An arginine on a strand of the Helicobacter ribosome maturation factor RimM is the most distinctive residue of this site, where it meets both acidic and ring-shaped side chains of an antibody Fv. All structures here are models, and every statement about binding rests on computation rather than experiment.

Target sequence, possibly a single domain: MQVDDLLVVGRLGRSMGLLGGLKLFLQSDCLECLVAKARVYAYTPLSPVHALTIKNYNHDLALIFFEEITSKEQAKLLTLHTLAMSQEETLKYCHLQEGEFLYCQLLNLEVLDGEEVLGRVANIERLAGTDYLYVQTPKKLFLIPYIDAYILHTDLENRRIYTQHARGLLEQS

Starting Fv: VH: QVQLVQSGAEVKKPGASVKVSCKASGYTFTDYYINWVRQAPGQGLEWMGEIGPDDDDTYYDEKFQGRVTMTRDTSISTAYMELSRLRSDDTAVYYCARAKFGSGEGMDYWGQGTTVTVSS VL: DIQMTQSPSFLSASVGDRVTITCRASQSVFDALAWYQQKPEKAPKRLIYKASSLQSGVPSRFSGSGSGTEFTLTISSLQPEDFATYYCQQDVSPYITFGQGTKLEIK

This is the structural model for those sequences.
């Protein structure tokens, strides 16, 4: 399992209580994946990947428990670790409506306007209630609002986003 | 009224130890962390560590690991910070401050500070 | 450790001015960011917690904004009692860090 193939769920903070609980600072859009028996991975840039199984997540306290971590001493070893989940495991629990995508599914997709490849999605951010694609071209980075005015079709199987009028956004950037 | 009252100023020689007390009142002592933060003359705030809230577990900044010991006596709502093997650059004002358990909200009430001067 | 960098380190302003102080984290601290005011010879006083929540008893001219790695403290109309040093502090890591401080002086 390569770390690059994992979808970041969040960051583990302080141990809390005596039974292995840890504060979780969330980064994921999918809260439904934080359920008992879901499989996750904890790691740092320099540490081995630890395979863990969610025992319980308390949304009100932002407090997560793992089956493998049952003491405060064990929990303290996971402080500041990134918590992540495979795409397969995420999709097993996340209920996406038709036309909805996880941000990670959109990364590195080719962005086309007609038959012209403009670039690849480098990042996605939500600004003032609208999602924006940060598209890397050979020369520069520019933004496309992820809305029907610009987005015709997102094709995950062929790894392409088909747009309209996006060429004009590039020229004005 | 939430109040944290610290022990008085200390003058120490290099190599000695100092123990500063912080007496809490006006709240449930075991619902809050006690943090220790110091400030050298003309300098910024430097976090040293924390203790509690429901047990005596501690986190210490790496800079002080091995020289600092934080303890408490919940029967008298008092926290202690002991710093050993003092050096002249340990001269600072030492503050205690409380932080609510599980909140991630920082430190809402602070002690008045205890000046520790280390000189040869 | 998560490094916190404040800007500017020193700021000179007049009563009535709008003042902005920024705080940048070396990695995401989400909304777990507090702002403190410290006057000479006094303990720090919490102004803002969770990036934007105003501490009870703090005047409404103080506000906080931001999330992730970029945060701002704003004083909308500076008053004589606001000349002080201001610190940000992250609370994601159990190993807490403060910004280096911003000293706000009378012009």
């Amino acid at each position: 399992m390569q770390v690059d193939d994992l979808l970041v769920v969040g960051r583990l903070g302080r141990s809390m209580g005596l039974l292995g609980g840890l504060k979780l600072f969330l980064q994921s859009d999918c809260l439904e994946c934080l359920v008992a028996k879901a499989r996750v991975y904890a790691y740092t840039p320099l540490s081995p990947v630890h395979a863990l199984t969610i025992k319980n997540y308390n949304h009100d306290l932002a407090l997560i428990f793992f089956e493998e971590i049952t003491s405060k001493e064990q929990a303290k070893l996971l402080t500041l670790h990134t918590l992540a989940m495979s795409q397969e495991e995420t999709l097993k629990y996340c209920h996406l409506q038709e036309g909805e995508f996880l941000y990670c599914q959109l990364l590195n997709l080719e962005v086309l306007d007609g038959e012209e490849v403009l670039g690849r999605v480098a990042n996605i951010e939500r600004l003032a209630g609208t999602d924006y694609l940060y598209v890397q071209t050979p020369k520069k980075l520019f933004l496309i609002p992820y809305i029907d005015a610009y987005i015709l079709h997102t094709d995950l199987e062929n790894r392409r986003i088909y747009t309209q009028h996006a060429r004009g956004l590039l020229e004005q950037s | 009224q939430v109040q944290l009252v610290q022990s008085g100023a200390e003058v120490k020689k290099p190599g000695a130890s100092v123990k500063v007390s912080c007496k809490a009142s006006g709240y449930t002592f075991t619902d809050y962390y006690i943090n220790w933060v110091r400030q050298a003359p003309g300098q910024g705030l430097e976090w040293m560590g924390e203790i509690g809230p429901d047990d005596d577990d501690t986190y210490y900044d790496e800079k002080f690991q091995g020289r600092v010991t934080m303890t408490r006596d919940t029967s008298i709502s008092t926290a202690y910070m002991e710093l050993s093997r003092l050096r002249s650059d340990d001269t600072a004002v030492y503050y205690c401050a409380r932080a609510k358990f599980g909140s991630g909200e920082g430190m809402d009430y602070w002690g008045q500070g205890t000046t520790v001067t280390v000189s040869s | 450790d998560i490094q916190m960098t404040q800007s500017p380190s020193f700021l000179s302003a007049s009563v009535g001015d709008r003042v902005t102080i920024t705080c940048r984290a070396s990695q995401s601290v989400f909304d777990a960011l507090a702002w403190y005011q410290q006057k000479p010879e006094k303990a720090p006083k919490r102004l803002i917690y969770k990036a934007s929540s105003l501490q009870s008893g703090v005047p409404s001219r103080f506000s906080g904004s931001g999330s992730g790695t970029e945060f701002t403290l704003t004083i909308s109309s500076l008053q004589p009692e606001d000349f002080a040093t201001y610190y940000c502090q992250q609370d994601v890591s159990p190993y807490i860090t403060f910004g280096q401080g911003t000293k706000l002086e009378i012009k």

Residues are numbered sequentially along each chain. The arginine, target R14, starts in salt bridges with heavy-chain E50 and light-chain D91. Acidic residues of CDR-H2 face the target's helical lysines K72 and K76, while light-chain F30 and V92 cover target F25. Each round edits the template, meaning the best design so far.

## Round 1

With heavy-chain Y33F in CDR-H1, predicted binding is reduced. The ring still rests on target R14 and now also reaches target M16. The missing hydroxyl may matter beside a charged residue, but the contacts do not explain the decline. The edit is dropped.

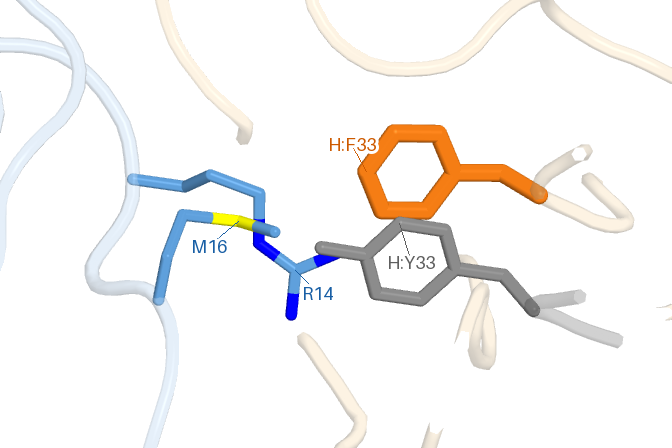
Heavy-chain Y33F beside target R14 and M16, with the old side chain gray, the new one orange and target residues blue. Here and below, any dashes link polar atoms that lie close in one sampled model; the text counts only contacts that most of the models share.

## Round 2

Light-chain S93K in CDR-L3 is predicted to be very harmful. The serine lies against target L80, whereas the lysine variant cannot be placed reliably on the target. A long, positive side chain plausibly fits poorly near that leucine and target R14. The template stands.

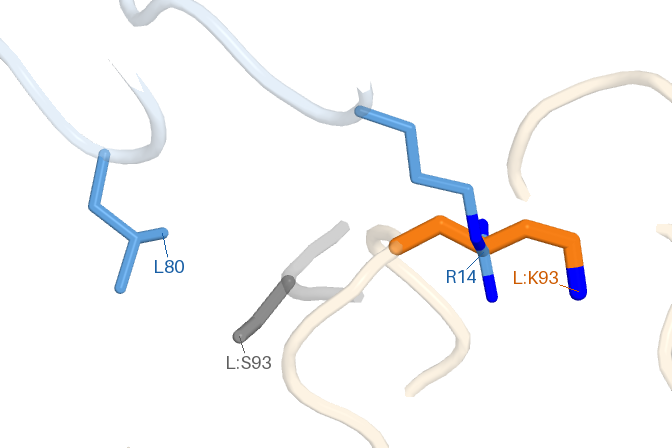
Light-chain S93K, overlaid on the template's pose, with target R14 and L80.

## Round 3

Heavy-chain D55L with light-chain S93I leaves predicted binding greatly reduced, and both are discarded. The first edit removes the CDR-H2 charge that pairs with target K72, and the second adds branched bulk beside target L80. No dependable model of the complex emerges, and the effects of the edits cannot be separated.

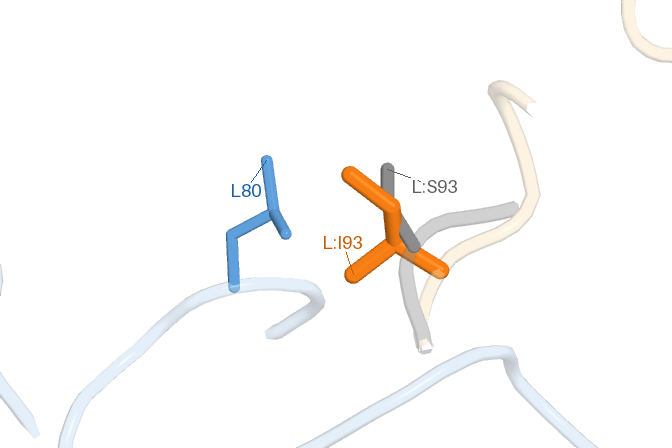
Light-chain S93I beside target L80.

## Round 4

With light-chain P94N in CDR-L3, predicted binding is improved. Asparagine keeps the proline's contact with target R14 and T79, and adds hydrogen bonds to T79 and to the backbone and side chain of target S15. Nearby, light-chain V92 gains a main-chain hydrogen bond with the backbone of target R14. An amide can donate hydrogen bonds where proline cannot, which probably suits these polar loops.

The heavy-chain contacts also shift, with D55 and D57 losing salt bridges to target K72 and K76, respectively. This variant becomes the template.

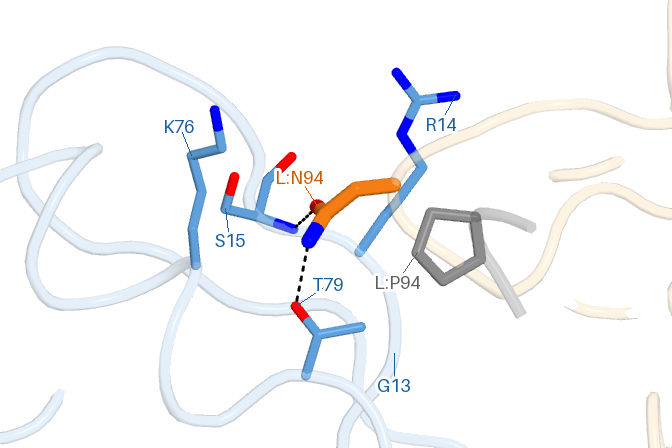
Light-chain P94N among target G13, R14, S15, K76 and T79.

## Round 5

Heavy-chain D54S/S103N is predicted to be harmful and is not kept. In CDR-H2, D54 leans on target L18, but serine finds no lasting contact. In CDR-H3, position 103 only grazes target K23 with either side chain. The lost leucine contact is a possible cause, although neither edit is tested alone.

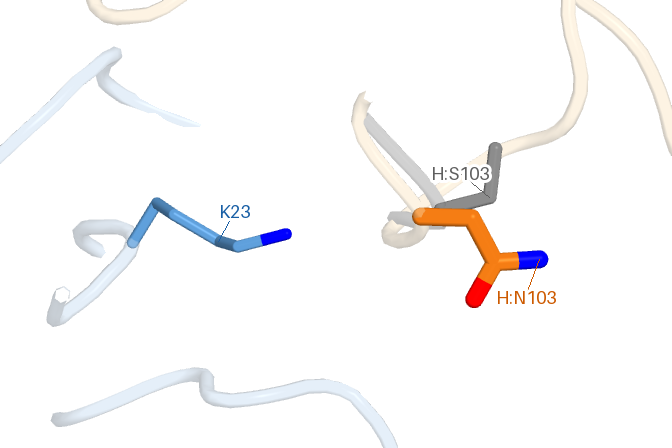
Heavy-chain S103N near target K23.

## Round 6

After heavy-chain F101Y in CDR-H3, predicted binding is essentially unchanged. The ring stays on target M16, leaves target L61 and gains a hydrogen bond to the backbone of target G17. Among other shifts, heavy-chain D55 recovers its salt bridge with target K72, while heavy-chain G102 loses its backbone hydrogen bond to target K23. Gains and losses appear to cancel, and the template retains phenylalanine.

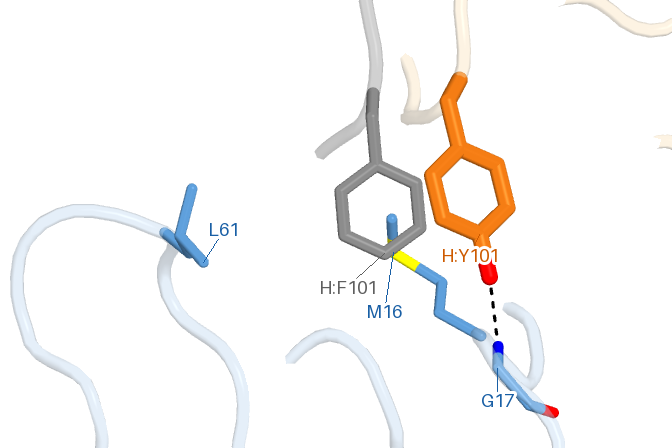
Heavy-chain F101Y with target M16, G17 and L61.

## Round 7

Combining heavy-chain D54M with light-chain A32I reduces predicted binding. Methionine, like serine before it, fails to hold the aspartate's contact with target L18. In CDR-L1, isoleucine meets target F25 as alanine does, but light-chain F30 loses touch with target Q27, perhaps through crowding. Either edit could be responsible, and neither carries forward.

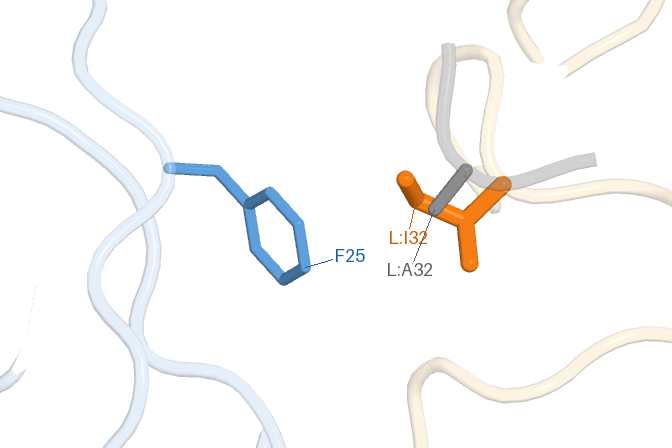
Light-chain A32I beside target F25.

## Round 8

Light-chain S93T/N94D is predicted to be harmless, with no clear gain. Threonine settles against target T79 and L80, which serine only brushes in this template. Aspartate exchanges the asparagine's hydrogen bonds to target S15 and T79 for a salt bridge with target R14. The new charge pair and closer fit may offset the lost bonds. The template stays as it is.

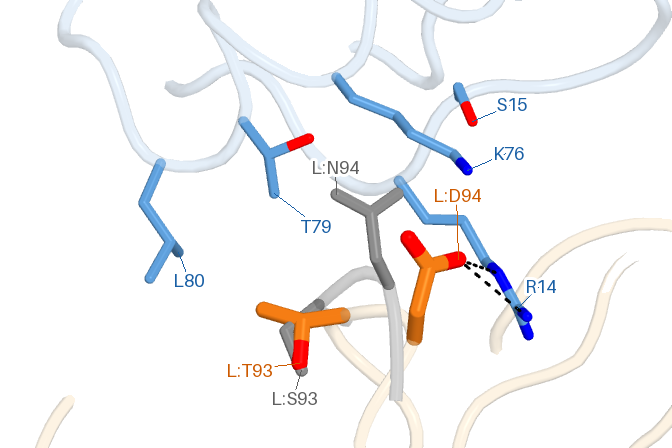
Light-chain S93T/N94D with target R14, S15, K76, T79 and L80.

## Round 9

Heavy-chain T58I/F101Y improves predicted binding, and both edits enter the template. Tyrosine again trades contact with target L61 for a hydrogen bond to the backbone of target G17. Because F101Y alone is neutral in round 6, the gain points to T58I, at least alongside the tyrosine.

Position 58 in CDR-H2 bonds to target K72 through its backbone before and after, so its own contacts offer no explanation. Heavy-chain D56 newly meets target L18, which suggests that the loop sits differently.

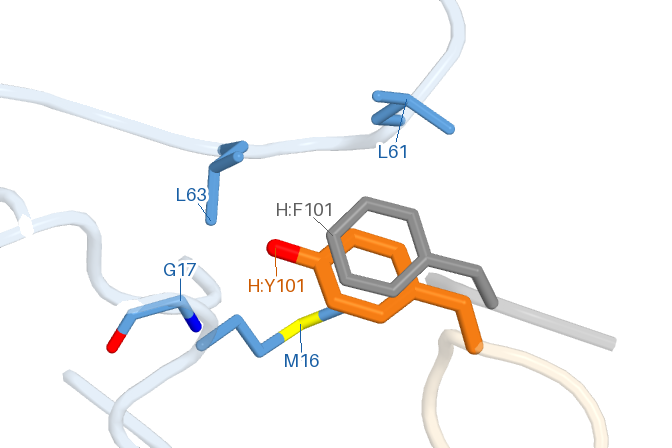
Heavy-chain F101Y among target M16, G17, L61 and L63.

## Round 10

For heavy-chain I58V with light-chain Y95F, predicted binding is reduced. Valine preserves the backbone hydrogen bond to target K72, while phenylalanine in CDR-L3 gives up the tyrosine's faint contact with target K76. Heavy-chain D57 comes away from target L18, yet polar contacts to target R14 and K23 appear elsewhere. These mixed changes identify no clear cause, and the pair is set aside.

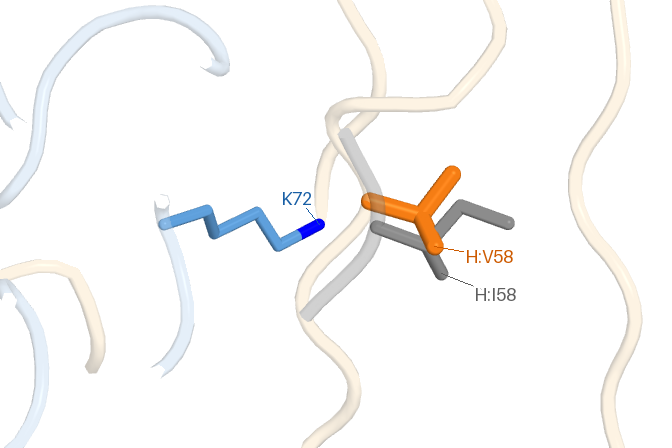
Heavy-chain I58V near target K72.

## Round 11

Heavy-chain I58T with light-chain F30Y is predicted to be severely harmful, so the template holds. Threonine keeps the backbone bond to target K72 but undoes the edit implicated in round 9. In CDR-L1, tyrosine stays against target R11 and F25 and loses target Q27. The size of the drop suggests a cost beyond the reversion, possibly a poorly accommodated hydroxyl.

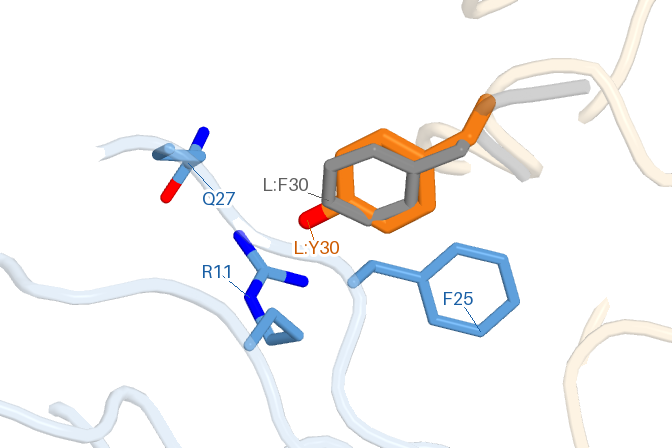
Light-chain F30Y with target R11, F25 and Q27.

## Round 12

With light-chain A32R, predicted binding is reduced. Arginine maintains the alanine's contact with target F25 but brings a positive charge close to target K23. Repulsion is a likely contributor, and bulk may be another, which would also fit the isoleucine variant of round 7. Alanine is retained.

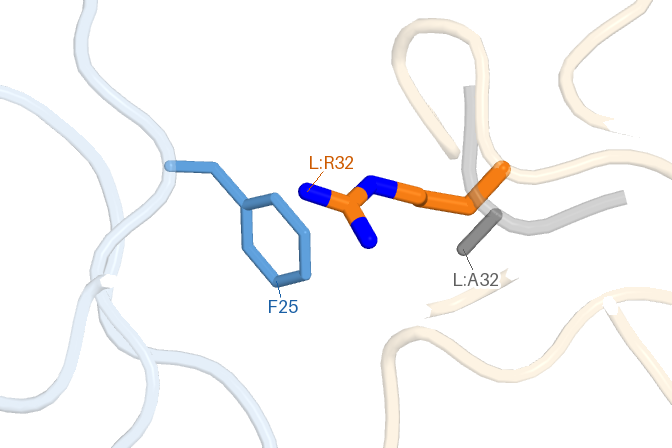
Light-chain A32R beside target F25.

## Round 13

Light-chain S93A/Y95S is predicted to be helpful and gives the new template. Both positions lose direct contact: alanine only skims target R14, T79 and L80, where serine sits against L80, and position 95 no longer brushes target K76.

The gains lie elsewhere. Heavy-chain Y33 meets target M16, heavy-chain G102 regains its bond to target K23, and light-chain framework residue I2 reaches target L80, although CDR-H2 backbone bonds to target K72 are lost. Smaller side chains may let the Fv settle differently, but neither edit can be credited alone.

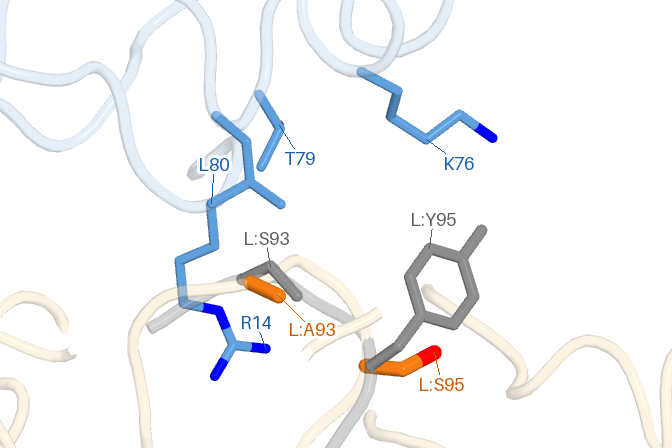
Light-chain S93A/Y95S with target R14, K76, T79 and L80.

## Round 14

Pairing heavy-chain I58N with light-chain F30I reduces predicted binding. Heavy-chain position 58 remains marginally in touch with target K72. Light-chain I30 keeps target F25 but misses target R11 and Q27, presumably because it lacks the reach of a flat ring. Either edit may contribute, and neither is adopted.

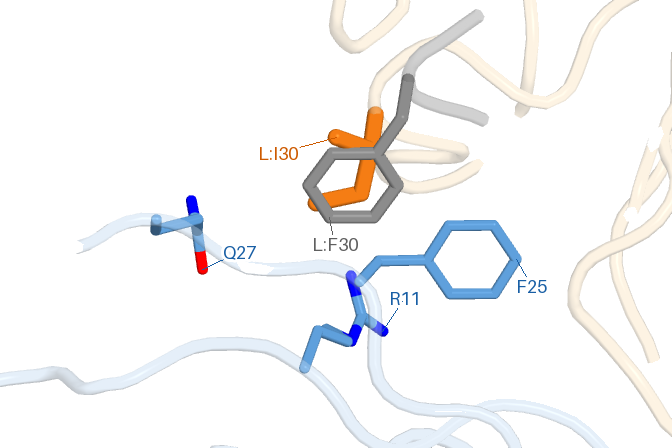
Light-chain F30I with target R11, F25 and Q27.

## The resulting design

The best design is the round 13 template, carrying heavy-chain T58I/F101Y and light-chain S93A/P94N/Y95S. Its predicted binding is greatly improved over the start, and its interface is modelled with confidence.

Final Fv: VH: QVQLVQSGAEVKKPGASVKVSCKASGYTFTDYYINWVRQAPGQGLEWMGEIGPDDDDIYYDEKFQGRVTMTRDTSISTAYMELSRLRSDDTAVYYCARAKYGSGEGMDYWGQGTTVTVSS VL: DIQMTQSPSFLSASVGDRVTITCRASQSVFDALAWYQQKPEKAPKRLIYKASSLQSGVPSRFSGSGSGTEFTLTISSLQPEDFATYYCQQDVANSITFGQGTKLEIK

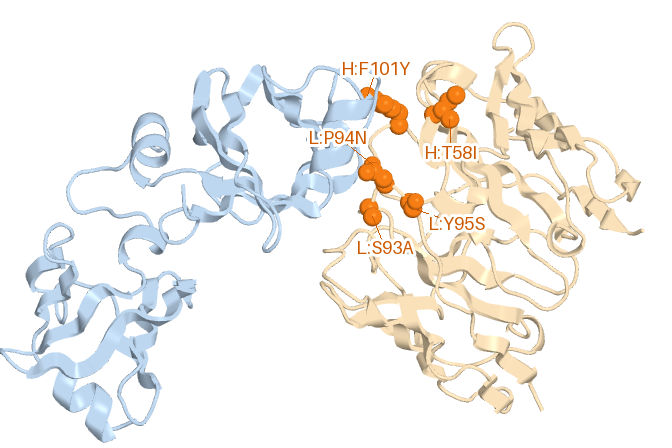
The whole final complex, with the target pale blue, the binder pale orange and side chains that differ from the start as orange spheres.

The predictions favor a binder that surrounds target R14, with acids at heavy-chain 50 and light-chain 91 and a polar residue at light-chain 94, where asparagine bonds to target S15 and T79. Around target F25, they favor phenylalanine at light-chain 30 and alanine at light-chain 32. Target M16 accepts either phenylalanine or tyrosine at heavy-chain 101, while tyrosine is preferred at heavy-chain 33. Aspartates at heavy-chain 54, 56 and 57 line target L18, with the last also pairing with target K72, and isoleucine appears best at heavy-chain 58 despite little direct contact.

Small side chains at light-chain 93 and 95 are favored as a pair. The predictions argue against positive charge at light-chain 32 or 93, near the target's own basic residues. On the less certain evidence of paired edits, they also disfavor isoleucine at those positions and the replacement of light-chain F30 or heavy-chain D54.